The target was a bacterial two-component transcriptional regulator of the winged helix family: MVDAGDLVIDLGAATVTRAGERVHLTPREWGVLQMLVAHRGRLVTQRQLLQTVWGPAYTEETQYLRVYMGQLRRKLETDPAHPRHLITEAGRGYRFEVPAAGERPSEDR

The starting binder was a nanobody (VHH), numbered sequentially along its chain: QVQLVETGGGLVQPGGSLRLSCTASGFIVFFINMTWYRQAPGKQRELVAVINALDDKTNYTDSVRGRFTISRDNTKNMVYLQMNSLKPEDTAVYYCNVYGTDSWGQGTQVTVSS

A model of the two together, with the target as the first chain:
């Protein structure tokens, strides 16, 4: 279970909710997302994602990743053009971030 | 946190069988390519079997083709290696892994000896 505030990702149950609503992901989208989430905070290279999700013959098909990352951002980001979680590391790969919750401890303590 | 735990190894006579299990946590095995590797004493680790994401198509190194079967149980999030007609040459530590990664568990020892 990864709780990123507006996103809750449960890899055990294969579910994701955004703002409390269930979001449907395709099998390939799940493959990409879970690799990024499993390595959150760290770079996952384009080659690693392609080989892990598509297979050993897929080493240079980076446009597949761009399409799937766009689809994931549209489904999971508040603003897909300015992602908070699904970060591109240009020319290298992608990273999943859990930004600071943006929520401070309650004022009543 | 990704974890892979291999079990089911042991001592077996030539011609015998073993079933290895790989319990995965921190990810869903159905959505990614899963593998078994082995490493014999004094040798490099070698790929033994692959099961593809989604469609469960399999591939094997030539020395085990027809004797070993990789499979998975998605309800238990587990990967298996059924090893039949075992030979002394199959003696090794066996590892499951996510294809394309360098995260290794402790492995499980398989010893085929009279």
């Amino acid at each position: 279970m990864v709780d990123a505030g507006d996103l809750v990702i449960d890899l055990g149950a294969a579910t994701v909710t955004r703002a409390g609503e269930r979001v449907h992901l395709t099998p390939r989208e799940w493959g990409v997302l879970q690799m990024l989430v499993a390595h959150r905070g760290r770079l996952v290279t384009q080659r690693q994602l392609l080989q892990t999700v598509w297979g050993p013959a897929y080493t240079e098909e980076t446009q597949y990743l761009r399409v799937y990352m766009g689809q994931l951002r549209r489904k999971l980001e508040t603003d897909p053009a300015h992602p908070r979680h699904l970060i591109t590391e240009a020319g290298r790969g992608y990273r999943f971030e859990v930004p600071a919750a943006g929520e401070r401890p309650s004022e009543d303590r | 946190q990704v974890q892979l735990v291999e079990t089911g190894g042991g001592l077996v006579q030539p011609g015998g069988s073993l079933r290895l299990s790989c319990t995965a946590s921190g990810f869903i095995v159905f959505f990614i390519n899963m593998t078994w590797y082995r490493q014999a004493p004094g040798k490099q680790r070698e790929l033994v079997a692959v099961i593809n994401a989604l469609d469960d198509k399999t591939n094997y190194t030539d020395s085990v083709r027809g004797r070993f079967t990789i499979s998975r149980d998605n309800t238990k999030n587990m990967v298996y290696l059924q090893m039949n007609s075992l030979k002394p040459e199959d003696t090794a530590v066996y590892y499951c892994n996510v294809y394309g990664t360098d995260s290794w568990g402790q492995g499980t020892q398989v010893t085929v000896s009279s």

The site was mostly helical, spanning target residues P27 to H39 and Q48 to P56, with L11 and A14 alongside. The binder met it chiefly through CDR1 and CDR3. Every structure and outcome described here was computed, not measured. Each mutant was built on and compared with the best design so far, called the template.

The first mutant, L54->G + Y99->P, was predicted to leave the stability of the complex about unchanged. In CDR2, glycine gave up the leucine's packing against target P27 and R28. In CDR3, proline lost the tyrosine's contact with target Q51 but kept that with P56 and a backbone hydrogen bond to T52. The lost contacts apparently counted for little, and the template stayed.

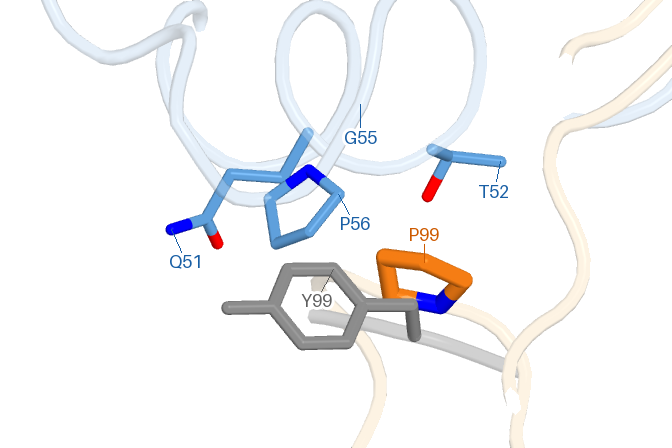
Y99->P near target Q51, T52 and P56, with the old side chain gray, the new one orange and target residues blue. These views use one predicted model apiece and draw its polar contacts as dashes; the text goes by what most predictions agree on, which may be fewer bonds.

F31->L + Y99->H was far less likely to bind, by the model. The binder's F31, in CDR1, had rested against target P27 and W30, and the mutant could not be placed reliably. Losing an aromatic ring beside proline and tryptophan may have been costly, but the histidine could also have been responsible.

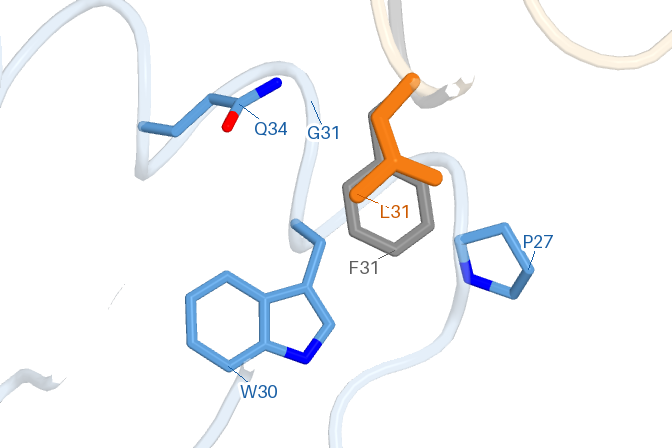
F31->L near target P27, W30 and Q34.

G26->P + T101->L was predicted to stabilize the complex greatly. In CDR1, glycine had only brushed target L11, whereas proline settled against both L11 and A38. Its ring offered nonpolar surface to nonpolar partners and may have stiffened the loop. Position 101, in CDR3, stayed marginal, exchanging light contact with target M35 and T52 for light contact with H39. The contacts pointed to proline without isolating it, and both swaps entered the template.

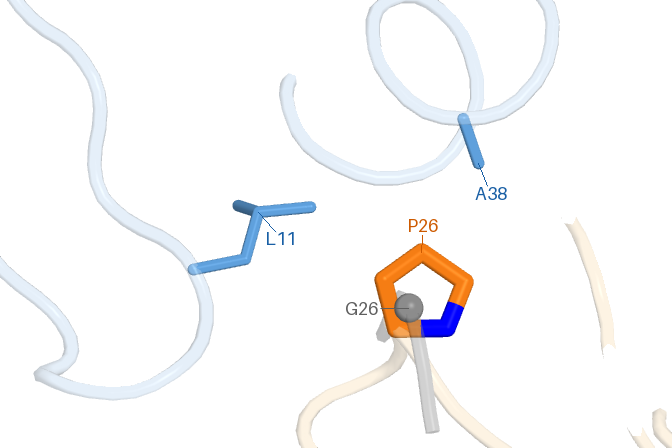
G26->P beside target L11 and A38.

With I28->T + Y99->F, the binder was about as likely to bind as before, by the model. In CDR1, threonine traded isoleucine's packing on target A14 and W30 for a hydrogen bond to the L11 backbone, keeping its own backbone bond to Q34. Phenylalanine held target Q51 and P56 and added G55, suggesting that the tyrosine hydroxyl was dispensable. Neither swap was kept.

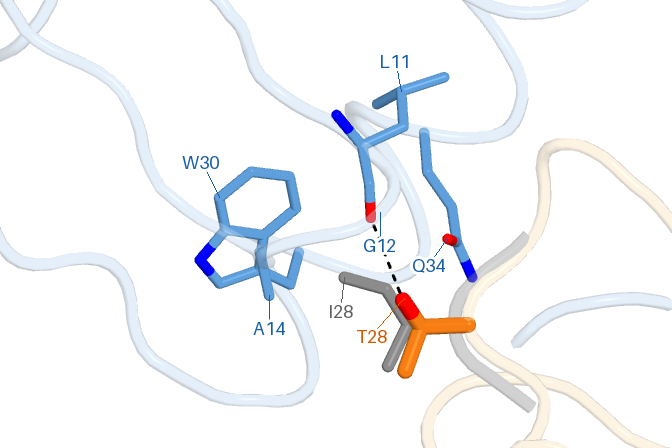
I28->T near target L11, A14, W30 and Q34.

A large destabilization was predicted for P26->G + I32->F. The phenylalanine, in CDR1, reached target G31, Q34 and M35 as well as isoleucine's partner, T52. Glycine, however, only skimmed target L11 and A38, and the binder's F27 lost its hold on Q34, M35 and A38. Gains at one position seemed to have been outweighed by losses along the loop.

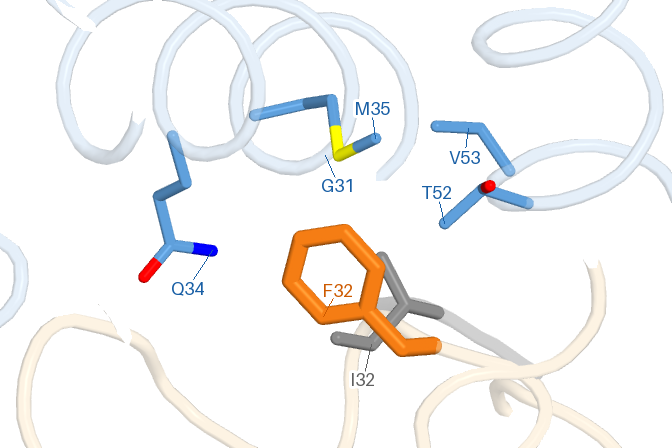
I32->F among target G31, Q34, M35 and T52.

The single swap F27->D made binding far less likely, by the model. This CDR1 ring had lain against target Q34, M35 and A38, and no dependable arrangement emerged without it. A short, charged carboxylate was probably ill suited to that largely nonpolar surface, where it would shed water with little in return.

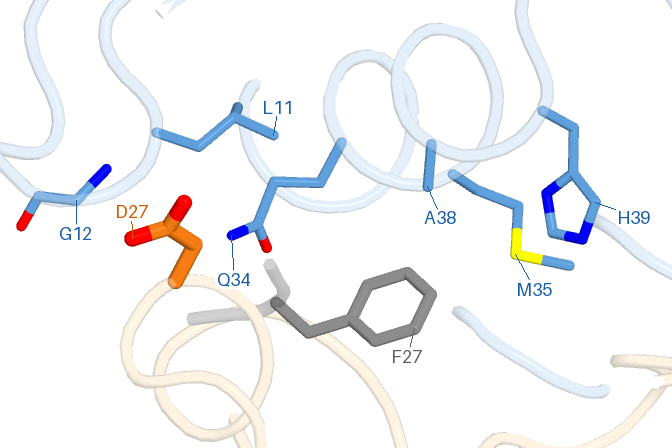
F27->D near target Q34, M35 and A38.

P26->M was predicted to destabilize the complex severely. Although larger than proline and also hydrophobic, methionine made only glancing contact with target L11 and A38. This suggested that proline's compact shape or its restraint on the backbone mattered more than hydrophobicity alone.

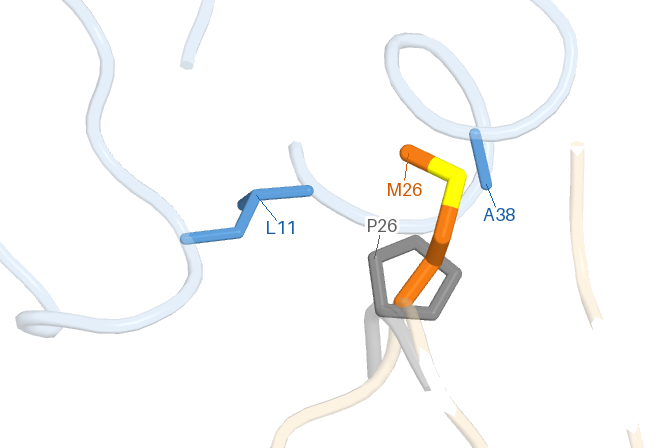
P26->M beside target L11 and A38.

The Y99->W mutant was less likely to bind, by the model. Tryptophan retained target Q51 and P56 and made a backbone hydrogen bond to T52, but the binder's N33 lost a bond to the T52 backbone. The bulkier ring may have disturbed neighboring CDR1.

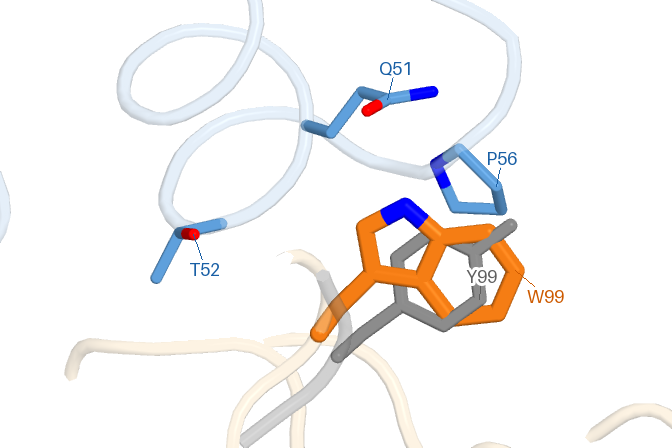
Y99->W near target Q51, T52 and P56.

V98->N + Y99->K was predicted to destabilize the complex. In CDR3, asparagine added a hydrogen bond to target T52 while preserving valine's packing there, and lysine kept Q51 but lost P56. The binder's G100 gained a backbone bond to target Q48, while its N33 lost one to the Q51 backbone. The new bonds apparently failed to offset the losses, perhaps because they merely replaced bonds to water.

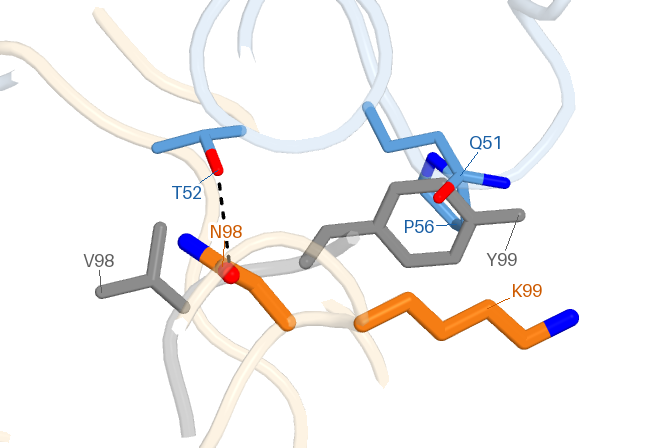
V98->N + Y99->K near target Q51, T52 and P56, with the old binder laid onto the new pose.

For F27->L, the prediction was a more stable complex. Leucine kept target Q34 and M35 but no longer reached A38. The binder's I32 regained contact with target M35, while its N33 lost a hydrogen bond to the Q51 backbone. A smaller side chain that remained hydrophobic may have let the loop sit more comfortably on the helix. L27 joined the template.

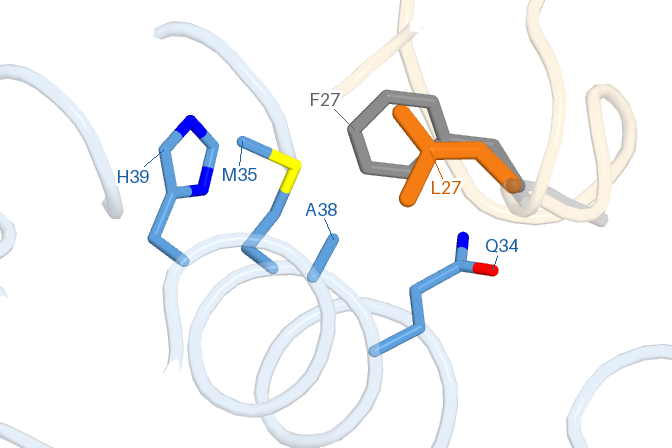
F27->L near target Q34, M35 and A38.

I28->T + F31->H was much less likely to bind, by the model. Threonine left target A14 and hydrogen-bonded to W30 and Q34, while histidine kept phenylalanine's partners, P27 and W30. Elsewhere, contacts were both gained and lost, giving no clear explanation. Since threonine had been tolerated earlier, suspicion fell on the more polar ring at binder position 31.

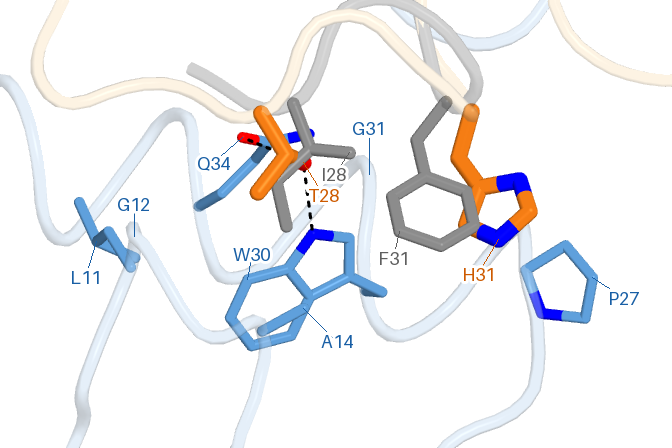
I28->T + F31->H near target A14, P27, W30 and Q34.

P26->L + I32->S was predicted to destabilize the complex sharply. It removed both the proline against target L11 and A38 and the isoleucine against M35 and T52, and the binder found no convincing placement. Leucine could not restrain the backbone as proline did, and serine offered little nonpolar surface, so either swap might have been at fault.

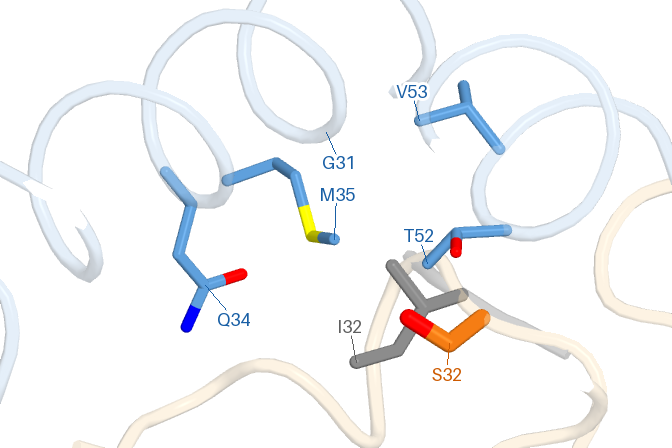
I32->S near target G31, M35 and T52.

By the model, I28->T + I32->Y was more likely to bind. Threonine gave up target A14 but hydrogen-bonded to Q34 through both side chain and backbone. Tyrosine left target T52, kept M35 and added G31, both packing against these two residues and hydrogen-bonding to their backbone. Glycine's lack of a side chain probably left room for the ring. The binder's F31 also gained target Q34, although its N33 lost its bonds to T52 and V53. The pair was carried forward, with the credit undivided.

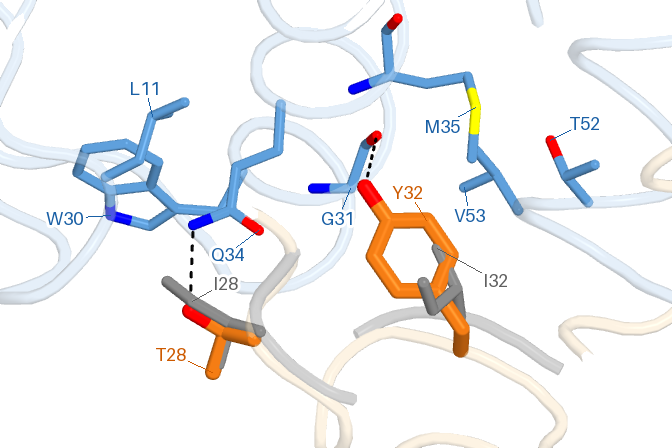
I28->T + I32->Y near target G31, Q34, M35 and T52.

The CDR3 swaps V98->S + L101->H brought a large predicted destabilization. Valine had packed against target T52, and leucine had loosely bordered M35, H39, Q48 and T52. The mutant yielded no trustworthy structure of the complex, but making both positions polar may have removed useful nonpolar cover over this patch.

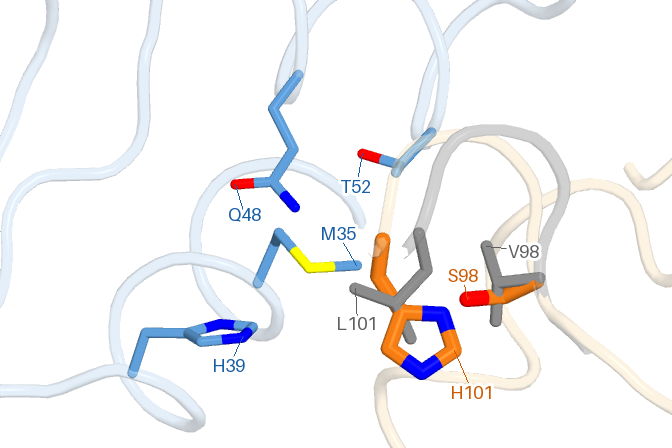
V98->S + L101->H near target M35, H39, Q48 and T52, with the mutant laid onto the earlier design's pose.

Y32->F left the binder far less likely to bind, by the model, and its position on the target became uncertain. The swap removed only the hydroxyl. That implied that tyrosine's hydrogen bonding to the backbone of target G31 and M35 was central, and that the ring alone could not anchor the loop.

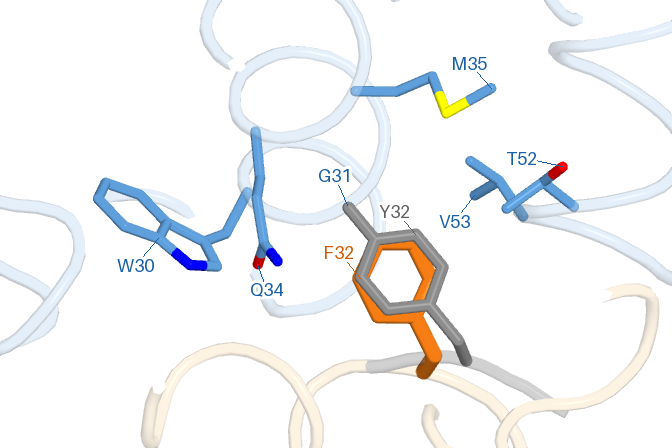
Y32->F near target G31, Q34 and M35.

P26->V + Y99->L was predicted to destabilize the complex heavily. Valine kept target L11 but lost A38, and leucine kept P56 but lost Q51 and G55. Each branched side chain covered less of the target than the ring it replaced, and new contacts from the binder's F31 and Y32 apparently did not compensate.

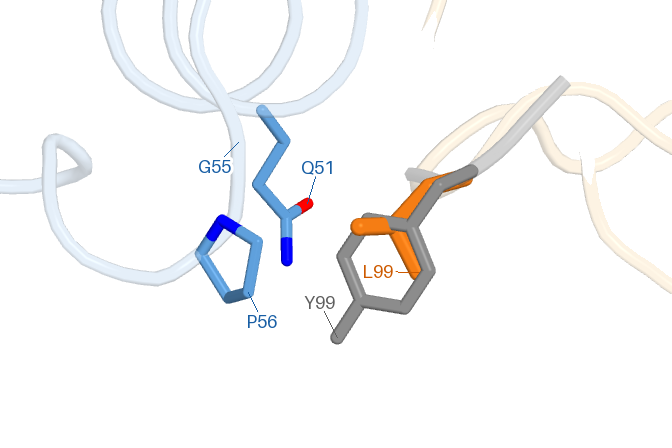
Y99->L near target Q51, G55 and P56.

On its own, P26->G made the binder less likely to bind, by the model. Proline's contacts with target L11 and A38 vanished, glycine found no lasting partner, and the binder sat differently on the target. This reversal isolated a contribution from proline, plausibly through both packing and loop shape.

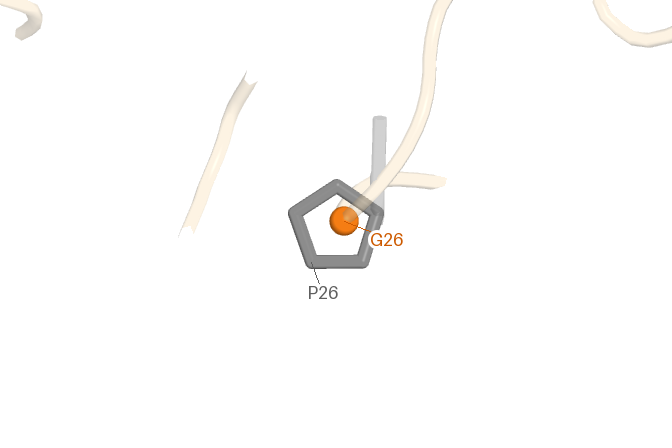
P26->G with the old binder laid onto the new pose and no target residue close enough to be drawn.

The complex was predicted to be greatly destabilized by T28->E + L101->D. The template's threonine had hydrogen-bonded to target Q34, and its leucine had lain loosely beside M35, H39, Q48 and T52. No reliable arrangement was found for the mutant. Partly burying new negative charges may have been costly, though the two swaps could not be separated.

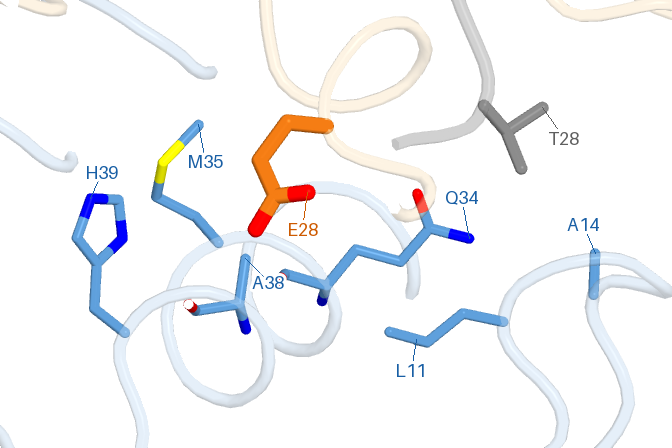
T28->E near target L11, A14 and Q34, with the mutant laid onto the earlier design's pose.

L27->Y + G100->A was also far less likely to bind, by the model, and could not be positioned with confidence. Tyrosine put a larger, partly polar side chain where leucine had met target Q34 and M35. Alanine added a methyl group where the CDR3 glycine had grazed target Q48, Q51 and T52. Crowding at either spot, or lost backbone freedom, could have been the cause.

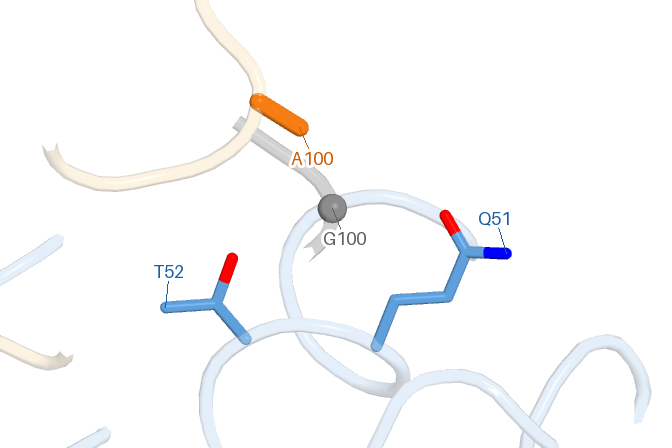
G100->A near target Q51 and T52.

The best design overall carried G26->P + F27->L + I28->T + I32->Y + T101->L. Its interface was modelled with confidence, and it was predicted to be far more likely to bind than the starting nanobody: QVQLVETGGGLVQPGGSLRLSCTASPLTVFFYNMTWYRQAPGKQRELVAVINALDDKTNYTDSVRGRFTISRDNTKNMVYLQMNSLKPEDTAVYYCNVYGLDSWGQGTQVTVSS

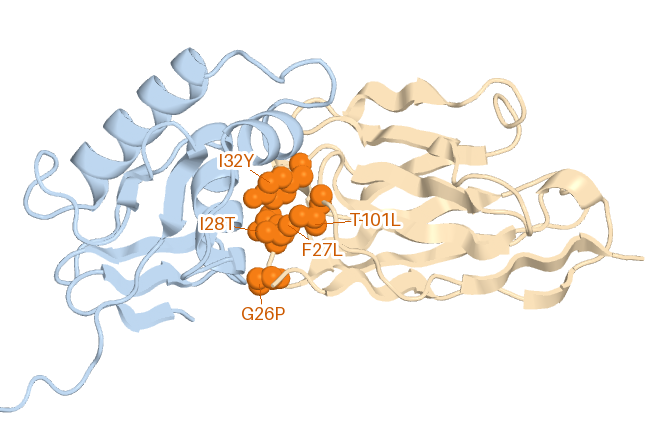
The final complex, with the target pale blue, the binder pale orange and side chains that differ from the start shown as orange spheres.

For this target, the predictions favored an interface carried by CDR1 along the helix from target P27 to A38. Binder position 26 was best as proline, against target L11 and A38. Position 27 favored a medium-sized hydrophobic residue, leucine, against Q34 and M35. Position 32 favored tyrosine, with its hydroxyl available to the target backbone at G31 and M35. In support, threonine at binder position 28 hydrogen-bonded to target Q34, and phenylalanine at 31 covered target P27 and W30, though neither was tested alone.

In CDR3, the predictions favored keeping V98 against target T52, a tyrosine or phenylalanine at 99 over target Q51, G55 and P56, and G100 and L101 nearby, mostly on the evidence of paired swaps. The CDR2 contact from L54 appeared dispensable. The changes to avoid were replacing the binder's P26, placing a charge at 27, removing the hydroxyl at 32 and enlarging 99 to tryptophan, and probably also making 31, 98 or 101 more polar.